The target is the bacterial transcriptional regulator AbiEi, an antitoxin of a type IV toxin–antitoxin system: MKQLQETGRLKKLSRGLYYVPRQSAYGALPPDDRKLVAAFLRDDNFLLLSPASYNTLELGGTQLYNRTVVYNHKRHGRFTFGNRTFDFRMKPRFPRRLSHEFLIVDLLNNLDELAEEHEDLLRNAQLKAPTLDRRKLMQAASNFGTVATKQLVKKWLDV

The starting design is a 65-residue minibinder: SDDDGYFIVFRKGPEKFKDEELLEEILEAAAKNPEDQTIYIEASDEEQFEKYLEIILELLERRRR

Predicted complex (target, then binder):
């Protein structure tokens, strides 16, 4: 068992979950994140948010998260697979696909998790909000926002 | 495709012996569905799981050459 892991032919990802890599001319290929999460959850119904996802909002050069977040229906907590850490958050509802409208709402929901000062980020998000689809943003806030996030988005959009 | 990696999941279950022929059948079923690269190995404990896992790995290597 340990000898197989040391040769790279088998990788233990977590308790009871192993990966046999595809071999290539350049060595073992890493597992696809979406397939890994689906195997761990035994469920295809999840939303995967990488650190790069928030960067598409262009609210600043500062990285907002160091970990990939997984909204899902089955697991809650931080899980490490090899050298990768995922933050699983069990939620009753989340969209099927990412959108800038949802990402704004999700950012506002999670401001307390940021290490940096929030004022510049909030001002940039406030400036960004009118450039998005107004109805989609209100719908995202209604469906996925905290009470505070809903109030803030309504205030930003004069509703 | 068979070229993609495989996920192998330990599932605790009743103690039942699995020979190489049965494990090959499990691999063949997984290979027929290229979108389903997950193999579930039912074993009573971790020691039994490790025995089956070693056989599965050997069989996978033979199929990949």
């Amino acid at each position: 068992m340990k000898q197989l892991q040391e040769t790279g032919r088998l990788k233990k990802l977590s308790r009871g979950l192993y990966y046999v890599p595809r071999q290539s001319a350049y060595g073992a290929l890493p597992p696809d994140d979406r397939k890994l999460v689906a195997a761990f959850l035994r469920d295809d119904n999840f939303l995967l948010l990488s650190p790069a996802s928030y960067n598409t909002l262009e609210l600043g050069g500062t990285q907002l998260y160091n970990r990939t977040v997984v909204y899902n229906h089955k697991r809650h907590g931080r899980f490490t697979f090899g050298n990768r850490t995922f933050d699983f958050r069990m939620k009753p509802r989340f969209p099927r696909r990412l959108s800038h409208e949802f990402l704004i709402v999700d950012l506002l929901n999670n401001l307390d998790e940021l290490a940096e000062e929030h004022e510049d980020l909030l001002r940039n998000a406030q400036l960004k909000a009118p450039t998005l689809d107004r109805r989609k943003l209100m719908q995202a806030a209604s469906n996925f926002g905290t009470v505070a996030t809903k109030q803030l988005v309504k205030k930003w959009l004069d509703v | 495709s068979d070229d993609d990696g495989y996920f192998i999941v330990f599932r605790k279950g009743p103690e039942k012996f699995k020979d190489e022929e049965l494990l090959e059948e499990i691999l063949e079923a997984a290979a027929k569905n290229p979108e389903d690269q997950t193999i579930y190995i039912e074993a009573s404990d971790e020691e039994q799981f490790e025995k089956y896992l070693e056989i599965i790995l050997e069989l996978l290597e033979r199929r990949r050459r």

The site centres on the target strand running from Leu17 to Pro21, which pairs with the binder's first strand. Target Lys35, Leu36 and Ala39 lie on one side, while Met1, Leu4, Arg9 and Leu10 face the binder's second helix on the other. All structures and binding effects here are computed, and none is measured. Mutations always refer to the binder, and each variant is compared with the working design, the best so far.

The first variant combines p.Asp4Trp, p.Tyr6Met and p.Phe10Gln. Asp4 forms a salt bridge with target Lys35, while Tyr6 and Phe10 make backbone hydrogen bonds with target Val20 and Gly16. In the model, this looks like a worse binder than the working design. The backbone bonds survive, but neutral Trp4 cannot replace the salt bridge, a plausible cost.

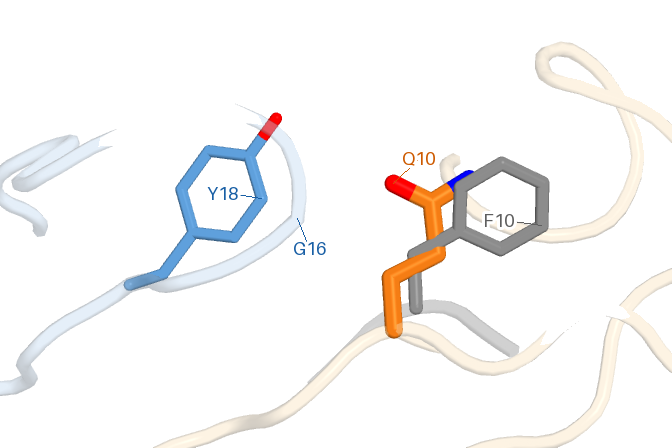
Mutation p.Phe10Gln beside target Gly16 and Tyr18, with the old side chain gray, the new one orange and target residues blue. Only one of the repeated predictions is pictured each time, with dashes for its possible hydrogen bonds; the description keeps to bonds found in a majority of the models.

Mutations p.Asp3Glu, p.Ile8Thr and p.Glu50Arg alter residues touching target Arg22, Val20 and Met1, respectively; Ile8 also pairs with the backbone of target Tyr18. From what the model says, they likely diminish binding greatly. No reliable complex emerges, although a polar threonine may suit the nonpolar surface of Val20 poorly.

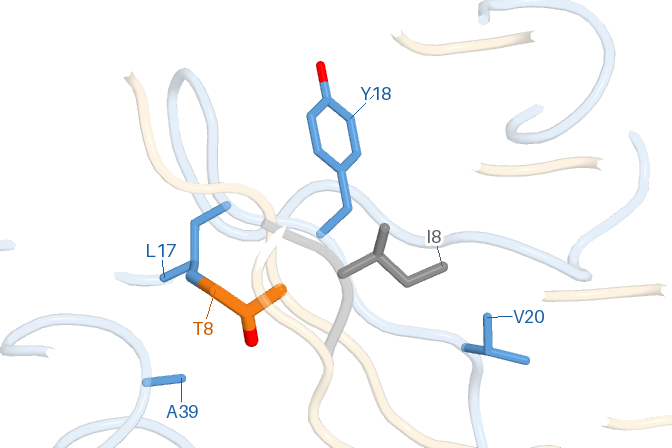
Mutation p.Ile8Thr with target Leu17, Tyr18, Val20 and Ala39.

In p.Tyr6Phe with p.Leu59Glu, the first site pairs with target Val20 and the second has no lasting target contact. The model expects binding to fall. Phe6 now rests against Val20 and the helix gains polar contacts, but binder Ile8, Leu53 and Leu57 lose hydrophobic contacts that may matter more.

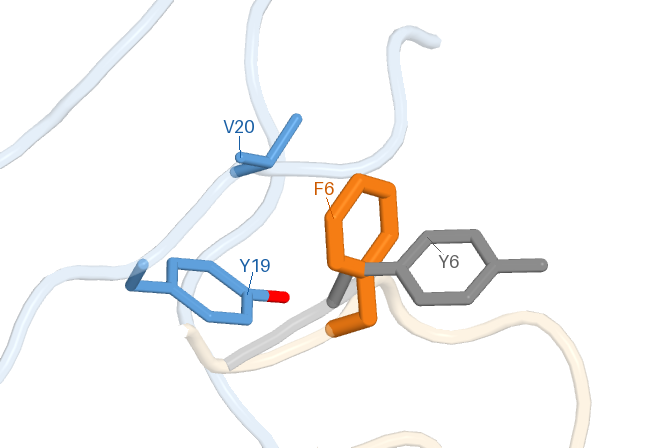
Mutation p.Tyr6Phe with target Tyr19 and Val20.

Mutations p.Gly5Ala, p.Ile8Asn and p.Glu61Ile change a glycine grazing target residues 19–22, the isoleucine against target Val20, and the salt-bridge partner of target Arg9. The prediction is a far poorer binder, with no dependable placement. Polarity at position 8 is again a suspect, as is the removed charge pair.

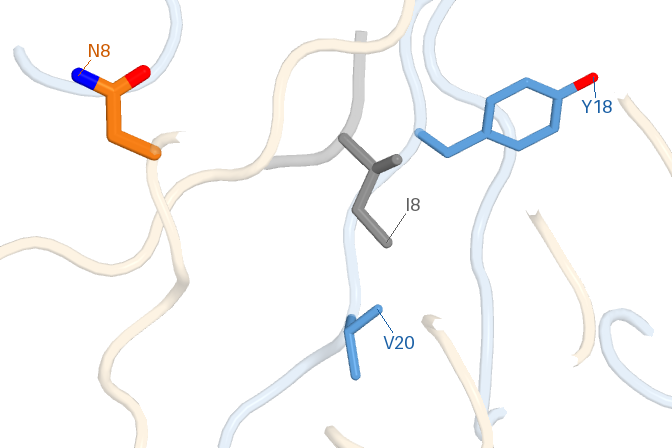
Mutation p.Ile8Asn, overlaid on the earlier pose, with target Tyr18 and Val20.

Mutations p.Tyr6Trp and p.Arg64Trp replace residues hydrogen-bonded to the backbone of target Val20 and Pro21, respectively. This variant looks like a better binder in the model and becomes the working design. Trp6 preserves the strand pairing, while Trp64 lies across target Val20, Pro21 and Arg22. Its broad ring probably covers this patch better than arginine, though the two mutations are not separated.

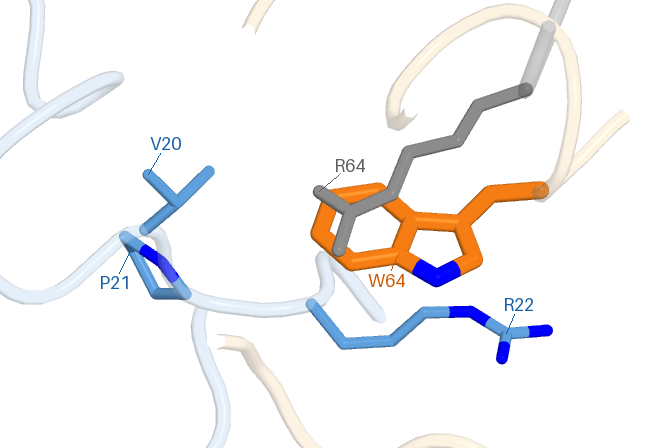
Mutation p.Arg64Trp with target Val20, Pro21 and Arg22.

Mutations p.Phe7Gln, p.Val9Leu and p.Leu57Met involve nonpolar contacts: Phe7 with a target patch including Tyr19, Leu36 and Ala39, Val9 with target Ala39, and Leu57 with target Leu4 and Val20. The model suggests that they sharply diminish binding, and it cannot place the binder with confidence. Glutamine may be too polar for that patch, or leucine too large at position 9.

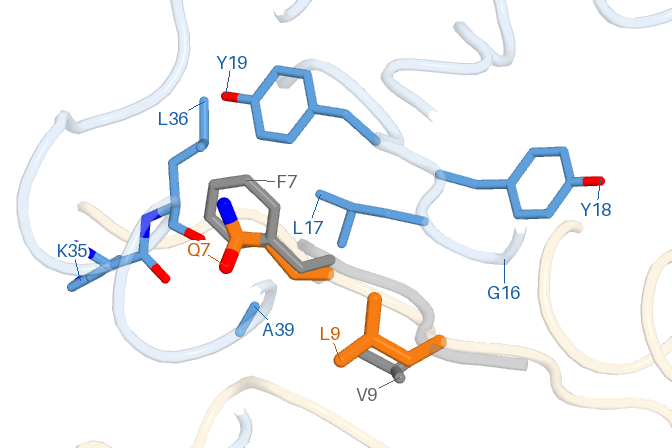
Mutations p.Phe7Gln and p.Val9Leu, overlaid on the earlier pose, with target Leu17, Tyr19, Leu36 and Ala39.

With p.Asp36Trp and p.Leu53Ile, the original residues are an aspartate near the like-charged target Asp44 and a leucine touching target Met1, Leu4 and Leu10. Binding is expected to fall. Trp36 finds no stable partner and Ile53 retains only Leu10, suggesting that branching nearer the backbone shortens its reach.

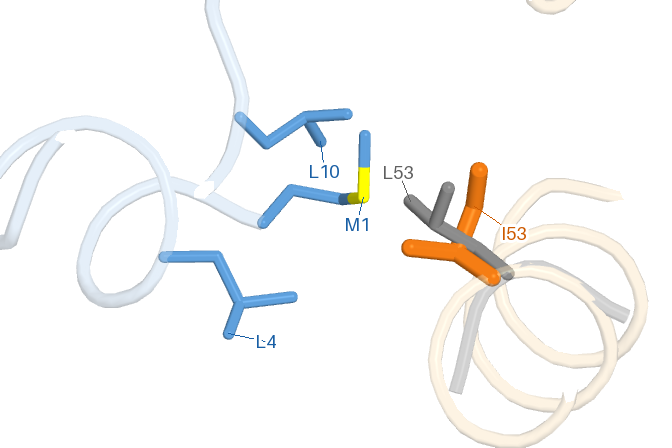
Mutation p.Leu53Ile with target Met1, Leu4 and Leu10.

Mutations p.Asp2Glu, p.Phe10Lys and p.Phe49Leu affect residues that brush target Arg22, pair with target Gly16, and contact target Met1 and Tyr18, respectively. The result is predicted to be a poorer binder. Those contacts persist and Lys10 adds a backbone bond to target Arg42, so the cause is unclear; the loss of aromatic bulk may contribute.

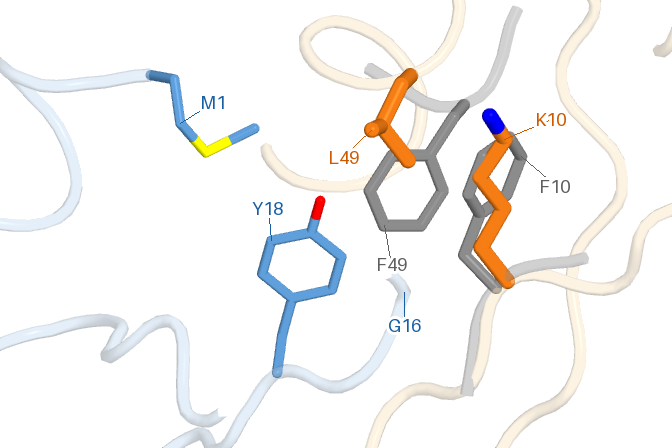
Mutations p.Phe10Lys and p.Phe49Leu with target Met1, Gly16 and Tyr18.

Mutations p.Tyr40Ile and p.Trp64Asp replace the rings lying against target Arg42 and target residues 20–22. The modelled variant looks like a worse binder. Ile40 only skims Arg42 and the short, charged Asp64 loses its hold on the target, consistent with both surfaces favoring broad side chains.

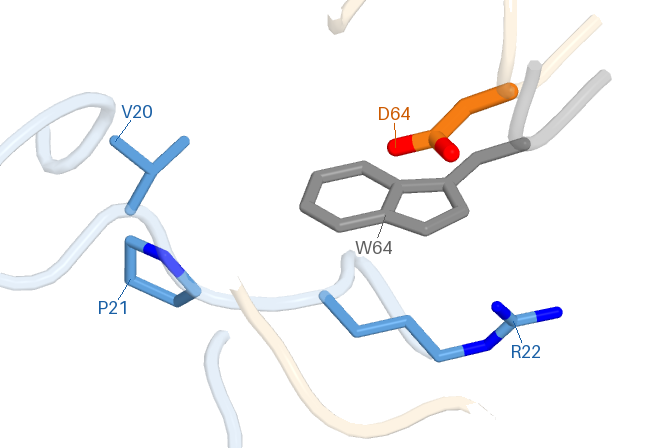
Mutation p.Trp64Asp with target Val20, Pro21 and Arg22.

Mutations p.Gly5Trp and p.Glu61Trp replace the glycine beside target residues 19–22 and the glutamate paired with target Arg9. According to the model, they likely diminish binding severely. No convincing pose forms, perhaps because position 5 has little room and tryptophan cannot offset the arginine's charge.

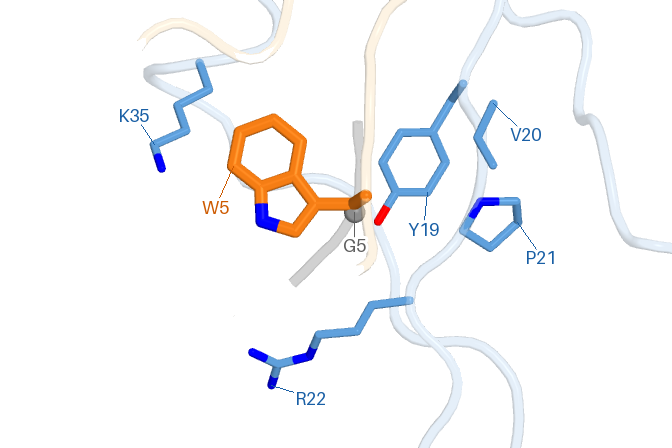
Mutation p.Gly5Trp with target residues 19–22 and Lys35.

Mutations p.Phe7Leu, p.Ile8Tyr and p.Phe49Leu alter contacts with the target's Leu36 patch, Val20 and Tyr18, respectively. The model expects binding to fall steeply. The complex is too uncertain to read, but a bulky tyrosine could crowd the paired strands.

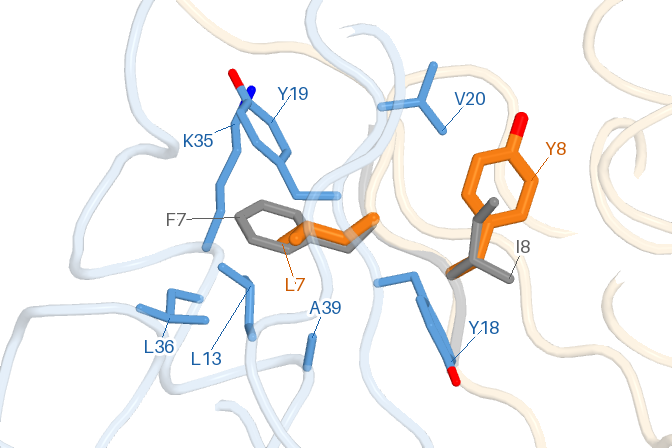
Mutations p.Phe7Leu and p.Ile8Tyr with target Tyr18, Tyr19, Val20 and Leu36.

Mutations p.Phe7Val, p.Thr38Ile and p.Leu57Val change the ring on that same patch, a threonine just reaching target Ala39, and the leucine against target Leu4 and Val20. This is predicted to be a better binder, and it becomes the working design. Val7 and Ile38 both meet target Lys35 and Ala39, while Val57 adds target Arg9 and Leu10. Binder Asp4 and Gly5 gain hydrogen bonds to target Asp32 and Lys35. The smaller side chains may let the binder settle closer, although no single mutation can be credited.

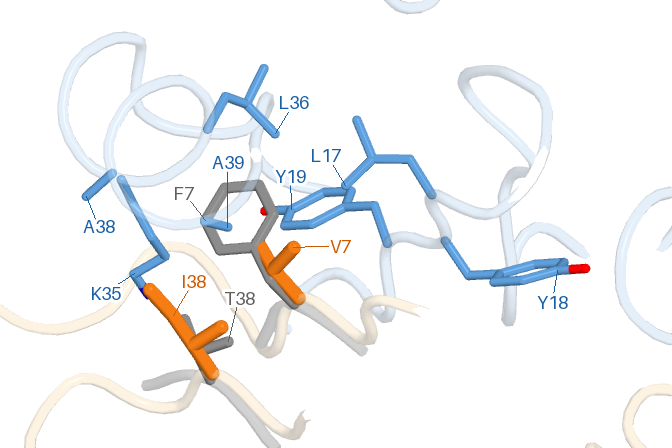
Mutations p.Phe7Val and p.Thr38Ile with target Tyr19, Lys35, Leu36 and Ala39.

Mutations p.Val9Leu, p.Tyr40Gln and p.Glu54Ile replace residues touching target Ala39, Arg42 and Leu4, respectively. Computationally, this looks like a much worse binder. Leu9 also reaches target Leu17 and Arg42, and Ile54 shifts to target Met1. However, Gln40 scarcely meets Arg42, and binder Glu46 loses its hydrogen bonds to target Gly16 and Tyr18. The larger leucine may displace its neighbours.

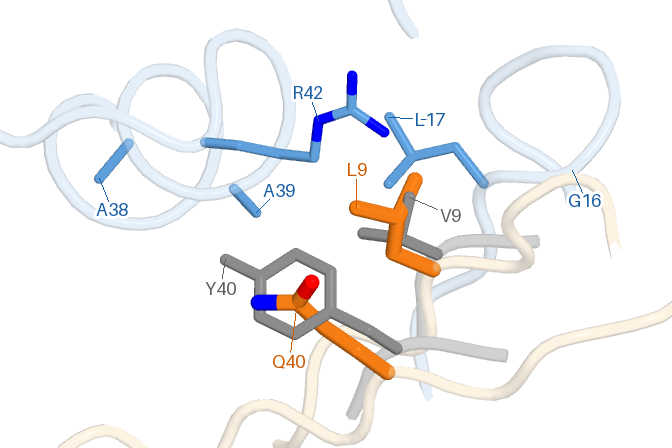
Mutations p.Val9Leu and p.Tyr40Gln with target Leu17, Ala39 and Arg42.

Mutations p.Trp6Phe, p.Tyr40Glu and p.Phe49Gly change the aromatic residues at target Val20, Arg42 and Tyr18. The model indicates that they likely diminish binding. Phe6 maintains the backbone pairing, but Glu40 forms no salt bridge with Arg42, and Gly49 loses Tyr18. Glycine may also loosen the helix, where binder Glu46 and Glu50 lose polar contacts.

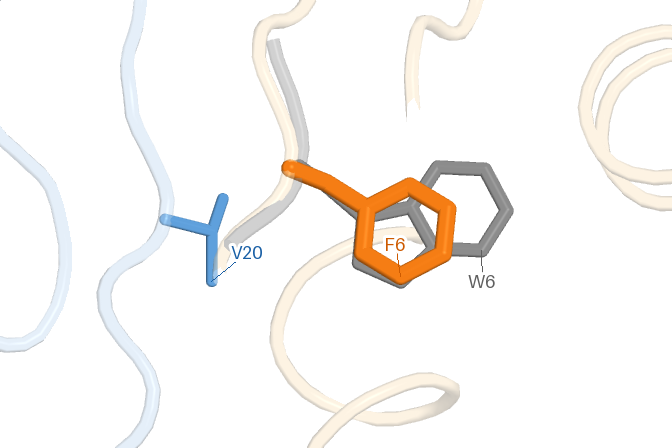
Mutation p.Trp6Phe with target Val20.

Mutations p.Asp4Glu, p.Asp36Glu and p.Glu46Asp preserve charge but change length. Asp4 engages target Tyr19, Arg22, Pro31, Asp32 and Lys35; Asp36 grazes Lys35; and Glu46 bonds to target Gly16 and Tyr18. The model expects binding to fall. Glu36 gains a backbone bond to Lys35, but Glu4 leaves Pro31 and brings its charge near Asp32. Asp46 appears too short to keep its bonds.

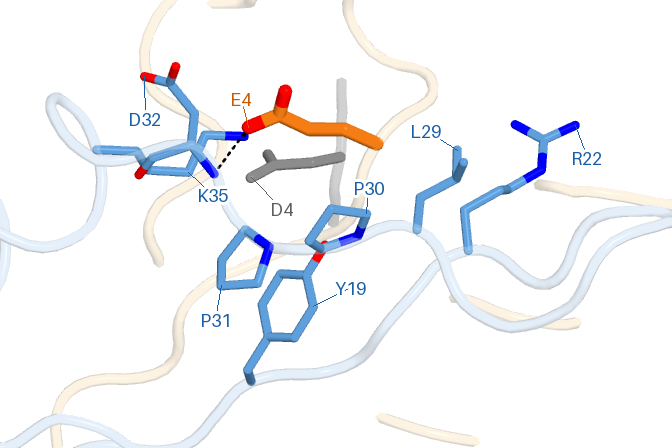
Mutation p.Asp4Glu with target Tyr19, Arg22, Pro31, Asp32 and Lys35.

Mutations p.Gly5Glu, p.Ile8Trp and p.Glu54Trp enlarge residues contacting target Lys35, Tyr18 and Leu4, respectively. A far poorer binder is predicted, with no trustworthy pose. Crowding at positions 5 and 8 is a possible cause.

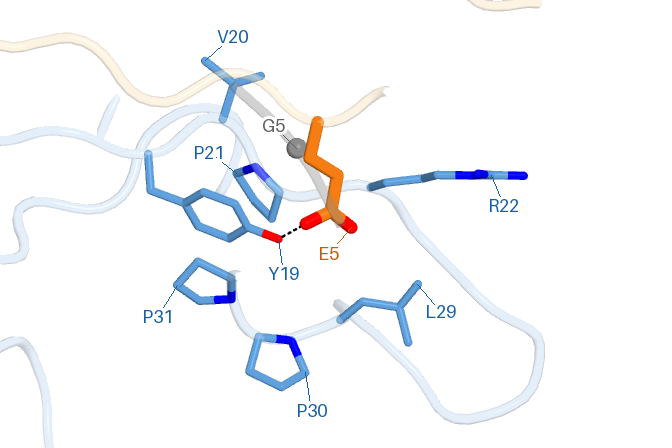
Mutation p.Gly5Glu with target residues 19–22 and 29–31.

Mutations p.Ile8Met and p.Phe49His change two residues resting on target Tyr18. In the model, this looks like a far worse binder, and it sits differently on the target. His49 touches and hydrogen-bonds to Tyr18, but Met8 loses both side-chain contact and backbone pairing. Given the other replacements at position 8, isoleucine's nonpolar, strand-favoring shape probably matters, although it is never changed alone.

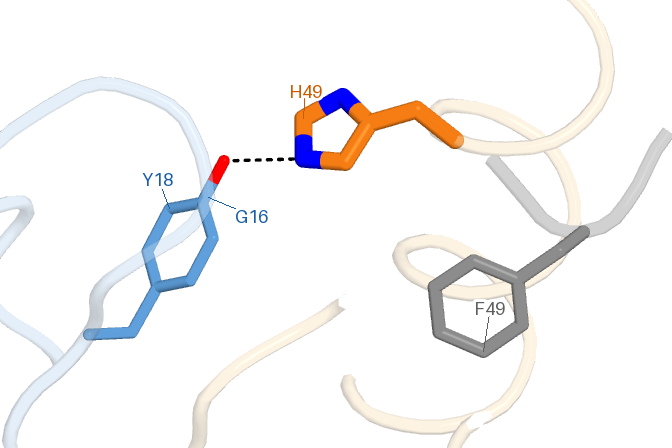
Mutation p.Phe49His with target Gly16 and Tyr18, the old binder overlaid on the new pose.

The best design carries p.Tyr6Trp, p.Phe7Val, p.Thr38Ile, p.Leu57Val and p.Arg64Trp, and is predicted to bind far better than the start, with a confidently modelled interface: SDDDGWVIVFRKGPEKFKDEELLEEILEAAAKNPEDQIIYIEASDEEQFEKYLEIIVELLERRWR

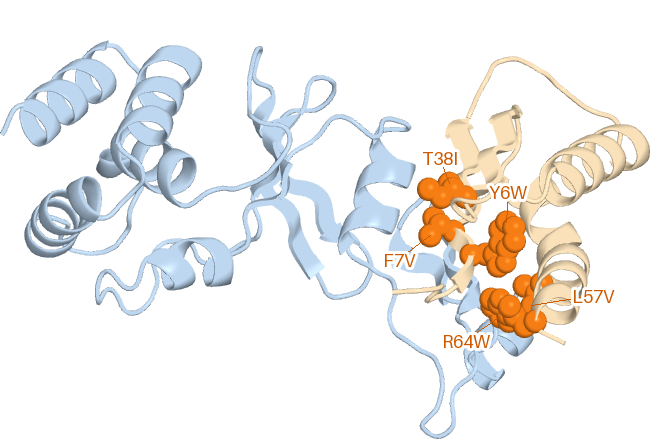
The final complex, with the target pale blue, the binder pale orange and side chains differing from the start as orange spheres.

For this target, the predictions favor a binder strand that pairs through positions 6, 8 and 10 with target Val20, Tyr18 and Gly16, keeping glycine at 5 and isoleucine at 8. Compact nonpolar residues at binder positions 7, 9 and 38 suit the target surface around Ala39, while Leu53 and Val57 cover the region around target Leu10. Aromatic residues at binder positions 40, 49 and 64 suit target Arg42, Tyr18 and residues 20–22. Binder Asp4, Glu50 and Glu61 pair with target Lys35, Lys12 and Arg9, and Glu46 has the length to reach target Gly16 and Tyr18. Although every variant combines mutations, the predictions argue against adding a side chain at 5, replacing Ile8, enlarging Val9, shortening Glu46 or removing the rings that cover the target.